The starting design is an 85-residue minibinder that lays its sixth strand against a strand of the copper chaperone PCu(A)C from Alteromonas, with neighbouring strands and a helix adding side-chain contacts. All structures and outcomes here are computed predictions, and no binding has been measured.

Target sequence: MTPITHSLPFKLLALFMFALSACSVQATHPISISDGYARATFPMAQSAALYFTLHNQSETPTKITGVTVSSDIASDAQIHTTEMNDDMMRMREVKEGIVIAPNDSLSFAPGGYHVMLLGLEKGLVEGSSVSLTLSFDSAADYTVELPVKGMGKDAGHQHHH

Starting binder: GKVYNVTPTLLENGTVRVDVSDDDGSYTATVKANLPVEVGIMEDGSLEIMIKKGDDWYEKIVKKKNPSPKEIAKIIVEAIKKVAQ

Predicted complex (target, then binder):
């Protein structure tokens, strides 16, 4: 009975497992996204709004500098801000980007910041999705799939005045 | 709710024509404004009006109980006039 030197096979297995463990350090992306959606449009719409919340999970400020979509979806995508102007919302492109403070969130919501799609190839249909790419000054690009949602299905009722 | 067809058209002479219809009738209005306009009826029945002036977009969302085509056209024309001034 010649035992295979249990130290050699055991050392090889241990070394192999250690090497596998050593090669799997994954950096965490500093930004996460929640509550994302695109608002459904009528079929001939030329523009659409996208909404989401960005979370800066790091101890350093990060700036969102731009957004893009496929040319199959729209000819352009822009970050817009909203201000009240009498009984209307005035929306203007934010060309300089928006800083997200450390451990803070930035909401893109109706009446605030949003992404505007311009030159839509076709209307956004409830149940489909839009792929949006976000660019940052100090983080990698981040791509998210946004579901297209309508208001009527989720609100089973509507106020009548 | 009611089903509407709302069509703003920017004419070559710098006039926006607003055509509104429902199953009972129709109404057409015009306004002197060289501004692109989009109008939609959202699933909750709100009227969404989008008007481009220069680099800016102006949005008005109006919720009104069962408006007539004339009432819709008036709301759209008033919004266009406010942006144009």

Binder Trp57 and Glu59 form backbone hydrogen bonds with target Met91 and Met89, respectively. Around this pairing, acidic binder residues meet target Arg39, Arg90 and Arg92, while binder lysines meet target Asp87. Each candidate is made from, and compared with, the best design so far, called the template.

## Candidate 1

Binder Tyr58, in strand 6, lies against target Arg90 and hydrogen-bonds to it. Does Y58T strengthen or weaken the predicted complex?

It weakens it. The binder can no longer be placed reliably, so its new contacts are unknown. Threonine keeps a hydroxyl but probably lacks the reach and flat surface to cover the arginine.

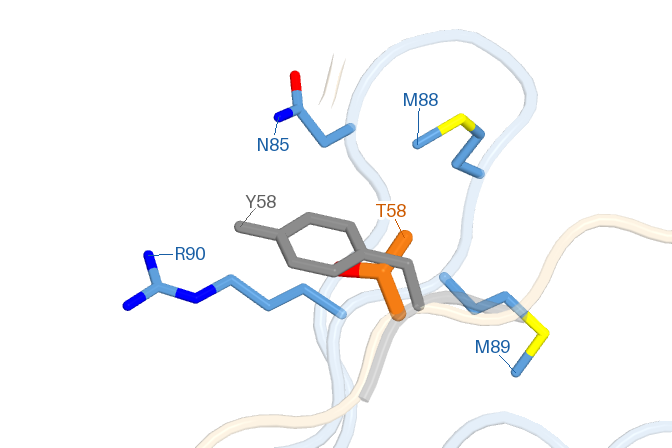
Y58T beside target Asn85, Met88, Met89 and Arg90, with the old side chain gray, the new one orange and target residues blue. In every panel, a dashed line is a polar contact in that particular model; a bond that most other predictions lack is treated as absent in the text.

## Candidate 2

In strand 6, binder Asp56 forms salt bridges with target Arg90 and Arg92, and Tyr58 also touches Arg90. Is D56L/Y58M expected to keep, gain or lose binding?

It is likely to lose a great deal, and no dependable pose emerges. Removing both a charge and a ring may leave Arg90 poorly matched, though the two effects cannot be separated.

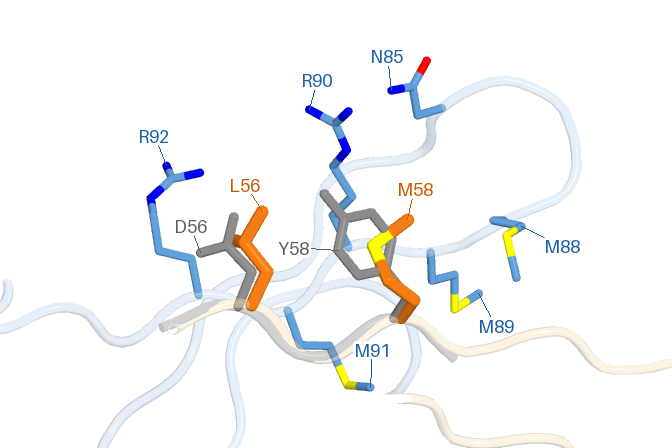
D56L/Y58M near target Met88, Arg90 and Arg92.

## Candidate 3

Binder Gly40, in strand 4, grazes target Phe42, while Lys82, in the binder's helix, pairs with target Asp87 and rests on Met88. If we swap in G40L/K82M, does the binder hold on any differently?

Yes, its predicted hold is far weaker, and its placement is uncertain. Methionine cannot form the salt bridge and leucine may crowd Phe42, so either mutation could be responsible.

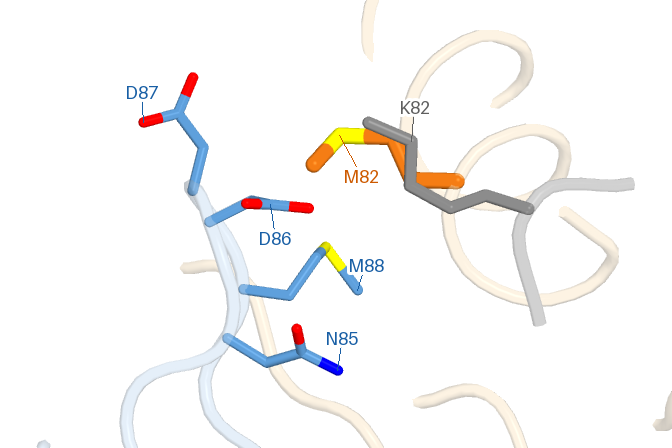
K82M near target Asp86, Asp87 and Met88.

## Candidate 4

Tighter or looser binding after D56G, which removes the binder side chain that pairs with target Arg90 and Arg92?

Looser, as modelled. The binder shifts, and Gly56 only brushes target Met91. The lost salt bridges probably matter, and glycine's flexibility may also unsettle the strand.

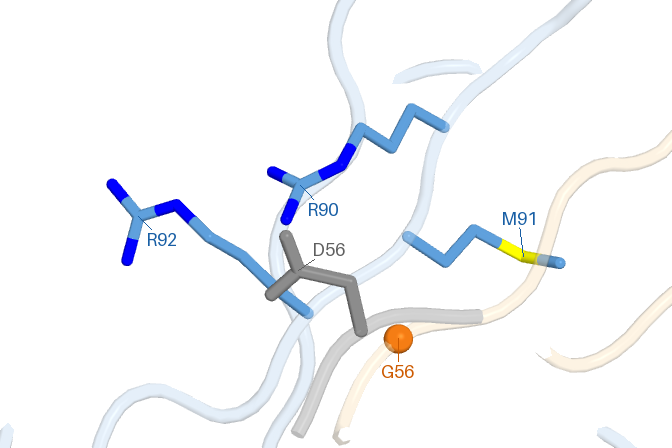
D56G beside target Arg90, Met91 and Arg92.

## Candidate 5

Binder Glu43, in a loop, lightly touches target Met151, Gly152 and Gln158, while Gly45, in binder strand 5, has no steady partner. Does E43M/G45L strengthen or weaken the complex?

It is predicted to weaken it, leaving no trustworthy pose. The sparse original contacts do not explain this, although replacing a glycine next to a loop could strain the binder itself.

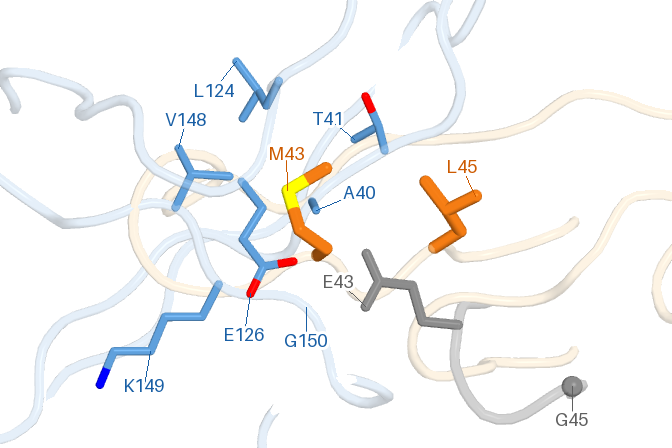
E43M/G45L laid onto the template's pose, near target Thr41, Glu126 and Lys149.

## Candidate 6

Y58V replaces the binder tyrosine on target Arg90 with a strand-favoring residue. Should we expect it to keep, gain or lose binding?

It is likely to lose binding, and its position on the target is unresolved. Valine and threonine both suit strands, which suggests that this site needs more than a short, branched side chain offers.

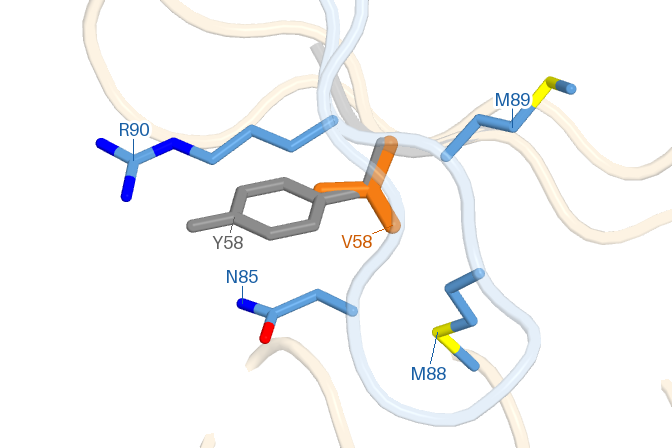
Y58V near target Asn85, Met88 and Arg90.

## Candidate 7

Binder Ala79, in the helix, just reaches target Met88. With A79E, does the binder hold on any differently?

Yes, its modelled grip weakens. Glu79 still only grazes Met88, the pose shifts, and binder Lys60 gains a hydrogen bond to the backbone of target Asp87. These contacts give no clear cause, though a charge may be unwelcome beside the nonpolar methionine.

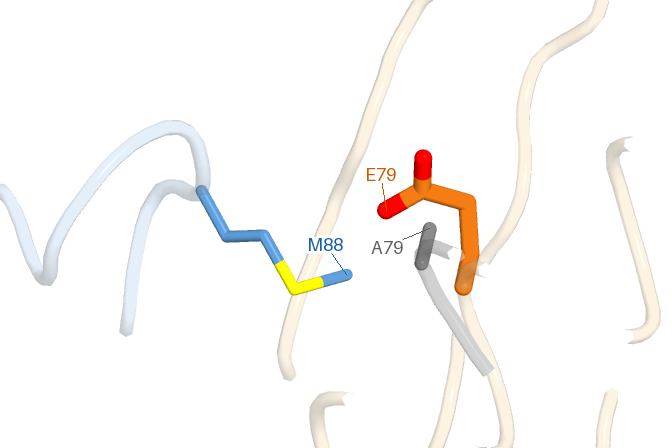
A79E beside target Met88.

## Candidate 8

Binder Glu48, in strand 5, forms a salt bridge with target Arg39, and binder Tyr58 covers target Arg90. Tighter or looser binding after E48D/Y58Q?

Far looser, by prediction, with no reliable placement. Aspartate keeps the charge but has less reach, and glutamine has no ring, so both arginine contacts may suffer.

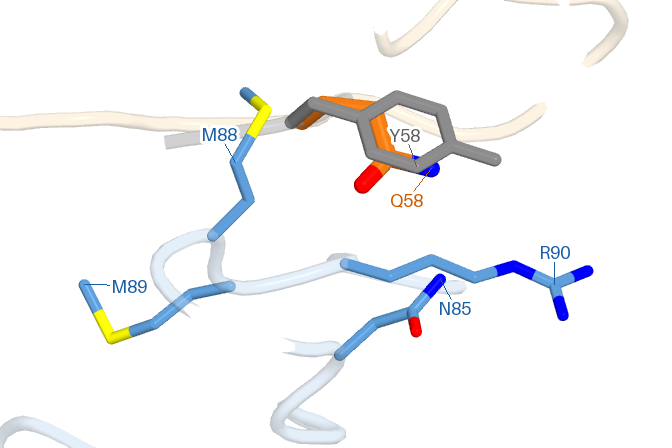
Y58Q near target Asn85, Met88 and Arg90.

## Candidate 9

Binder Trp57, in strand 6, pairs its backbone with target Met91 and lies against Met91 and Leu118. Does W57Y strengthen or weaken the complex?

It greatly strengthens the predicted complex and becomes the template. Tyr57 keeps those contacts and also meets target His80. The smaller ring probably fits better among these side chains while still covering their nonpolar surface.

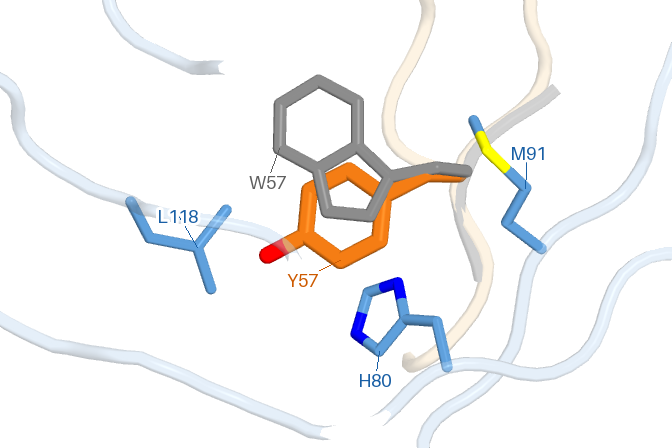
W57Y among target His80, Met91 and Leu118.

## Candidate 10

In this template, binder Glu38 in strand 4 touches target Phe42, Ala45 and Gln46 and hydrogen-bonds to the Gln46 backbone. Binder Ile61 in strand 6 rests on target Met151. Is E38K/I61Y expected to keep, gain or lose binding?

It is likely to lose binding. In a shifted pose, Lys38 touches only Gln46, and Tyr61 hydrogen-bonds to target His161. Binder Glu59 also bonds to His161, and binder Asp55 pairs with target Lys95. These gains apparently fail to offset the losses, which include the salt bridges from binder Glu48 and Glu59 to target Arg39.

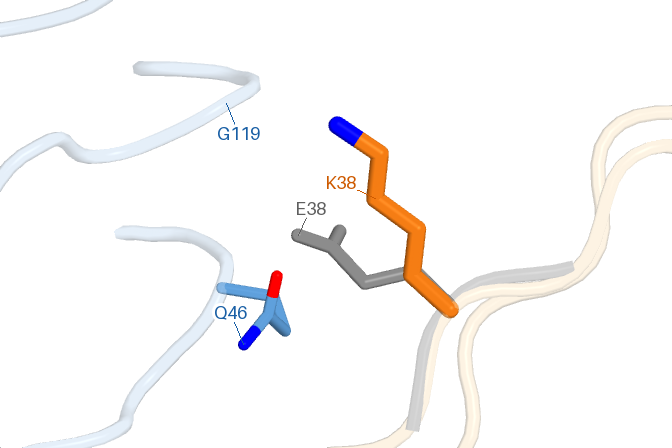
E38K near target Gln46 and Gly119, with the old binder laid onto the new pose.

## Candidate 11

E38Y/I61T changes the same binder residues, facing the target's Phe42 loop and Met151. Does the binder hold on any differently?

Yes, it is predicted to hold far less well. Tyr38 touches only target Gln46, and Thr61 has no lasting contact, although binder Met50 and Glu59 gain packing on target Met116 and Met91, respectively. Losing the Glu38 hydrogen bond, the Ile61 packing or both could explain this candidate and the previous one.

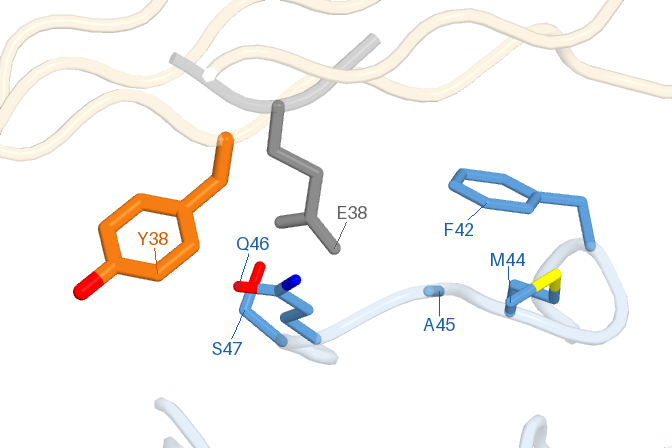
E38Y beside target Phe42, Ala45 and Gln46.

## Candidate 12

Binder Glu48 and Glu59 both form salt bridges with target Arg39. Tighter or looser binding after E48K/E59Y?

Much looser, as computed. Lys48 finds no steady partner, while Tyr59 keeps the backbone bond to target Met89 and leans on Met91. Binder Glu38 also loses its bond to target Gln46, and binder Met50 leaves Met91. Removing both acids and putting a positive charge near Arg39 is a plausible cause.

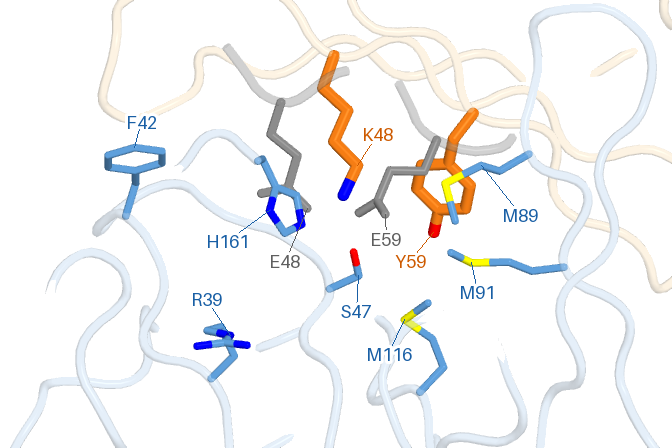
E48K/E59Y near target Arg39, Met89 and Met91.

## Candidate 13

Binder Ile41, in strand 4, skims target Phe42, and binder Tyr57 sits against target His80, Met91 and Leu118. Does I41L/Y57A strengthen or weaken the complex?

It sharply weakens the modelled complex, and the pose becomes uncertain. Alanine probably leaves the ring's space empty, though the mutation at 41 may contribute.

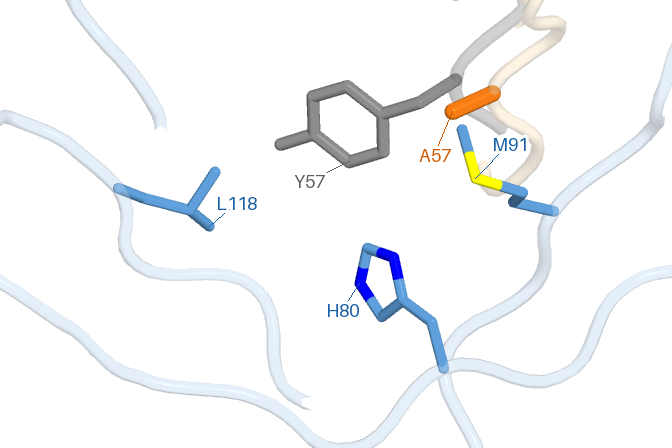
Y57A among target His80, Met91 and Leu118.

## Candidate 14

Is I41L alone, at the binder's glancing contact with target Phe42, expected to keep, gain or lose binding?

It is likely to lose binding. Leu41 still skims Phe42, and binder Glu43 no longer sits near the like-charged target Glu126, so the contacts do not explain the decline. The larger loss with I41L/Y57A suggests that removing Tyr57 carries its own cost.

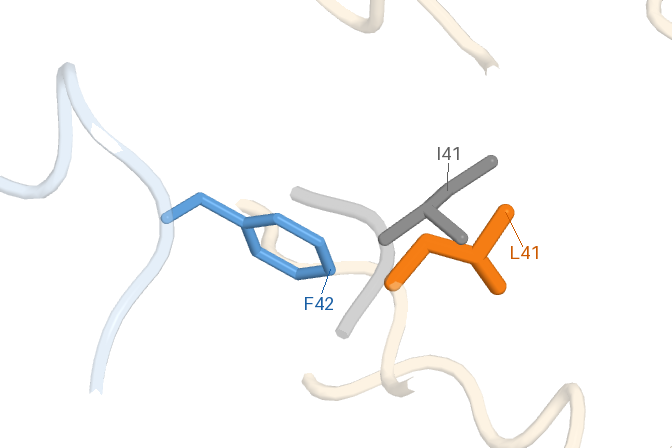
I41L beside target Phe42.

## Candidate 15

Binder Asp56 pairs with target Arg90 and Arg92. If we swap in D56W, does the binder hold on any differently?

Not really; predicted binding is about the same, and the template stays. Trp56 spreads over target Glu83, Arg90, Met91 and Arg92, while binder Glu59 loses its bridge to target Arg39. Broad packing seems able to replace charge pairing here, whereas glycine offers neither.

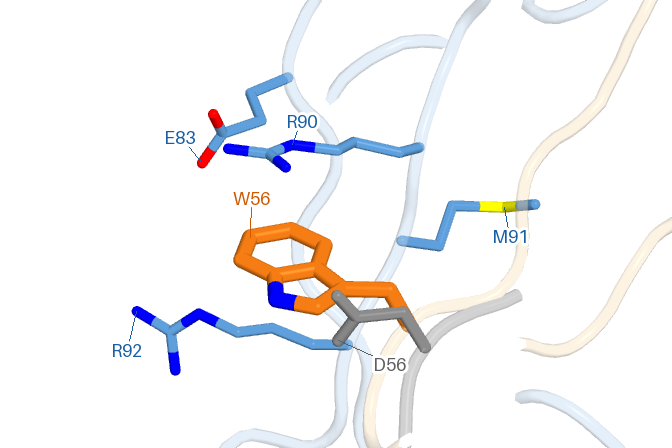
D56W near target Glu83, Arg90, Met91 and Arg92.

## Candidate 16

Binder Tyr58 rests on target Arg90, and binder Glu59 pairs with target Arg39 and the Met89 backbone. Tighter or looser binding after Y58W/E59L?

Tighter, by prediction, and both mutations join the template. Trp58 covers target Asn85, Met88 and Arg90. Leu59 keeps the backbone bond and nestles against Met89 and Met91, although binder Met50 loses its Met91 contact. Added nonpolar packing probably outweighs the lost salt bridge, but neither mutation can be credited alone.

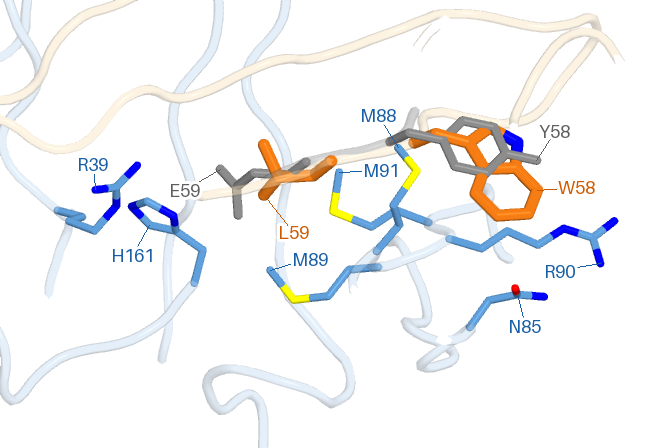
Y58W/E59L near target Arg39, Asn85, Met88, Met89, Arg90 and Met91.

## Candidate 17

Binder Val39, in strand 4, makes only faint contact with target Phe42. Does V39A strengthen or weaken the complex?

It strengthens the predicted complex and is carried forward. Ala39 still hardly touches Phe42, but the pose shifts. Binder Glu38 gains contact with Phe42 and a hydrogen bond to the backbone of target Ser47, and binder Met42 meets target Thr41. The benefit seems indirect, with the smaller side chain perhaps letting the strand settle against the target's loop.

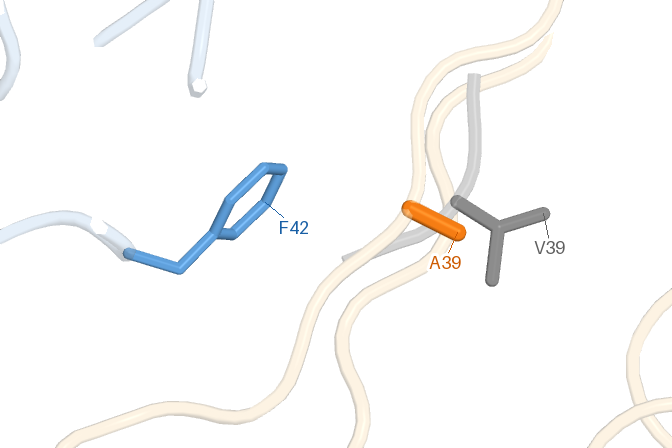
V39A beside target Phe42.

## What does this target want from a binder?

The best design carries V39A/W57Y/Y58W/E59L. It is predicted to bind far better than the start, with a confidently modelled interface.

Final binder: GKVYNVTPTLLENGTVRVDVSDDDGSYTATVKANLPVEAGIMEDGSLEIMIKKGDDYWLKIVKKKNPSPKEIAKIIVEAIKKVAQ

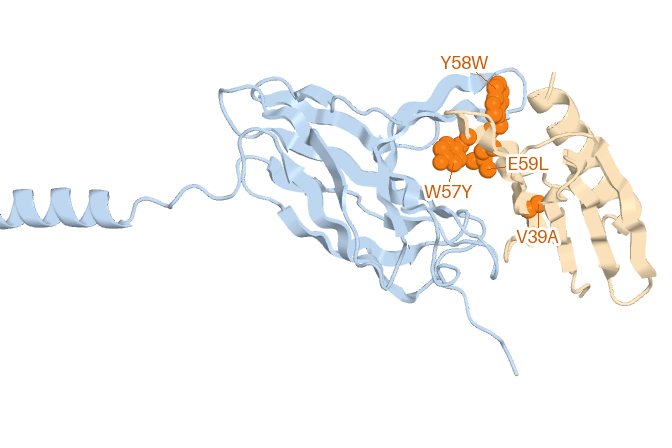
The final complex, with the target pale blue, the binder pale orange and the side chains that differ from the start as orange spheres.

The predictions favor a binder strand that pairs with the backbone of target Met89 and Met91 and covers the surrounding side chains. Binder position 57 does best with tyrosine, against target His80, Met91 and Leu118. Position 58 favors a large aromatic ring over target Arg90, and tryptophan there together with leucine at 59 is the best pairing tried.

Around this core, the favored design keeps complementary charges: binder Glu48 faces target Arg39, and binder Lys60 and Lys82 face target Asp87. Position 56 accepts either aspartate's charge or tryptophan's broad surface. Along the target's Phe42 loop, the predictions favor binder Glu38 for hydrogen bonding, a small alanine at 39 and isoleucine at 41.

They disfavor small side chains at binder positions 56 to 58, glutamate at 79 and leucine at 41. Lysine at 48, leucine in place of Gly40 or Gly45, and replacements of Glu38, Ile61 or Lys82 also look risky, although that evidence comes only from paired mutations.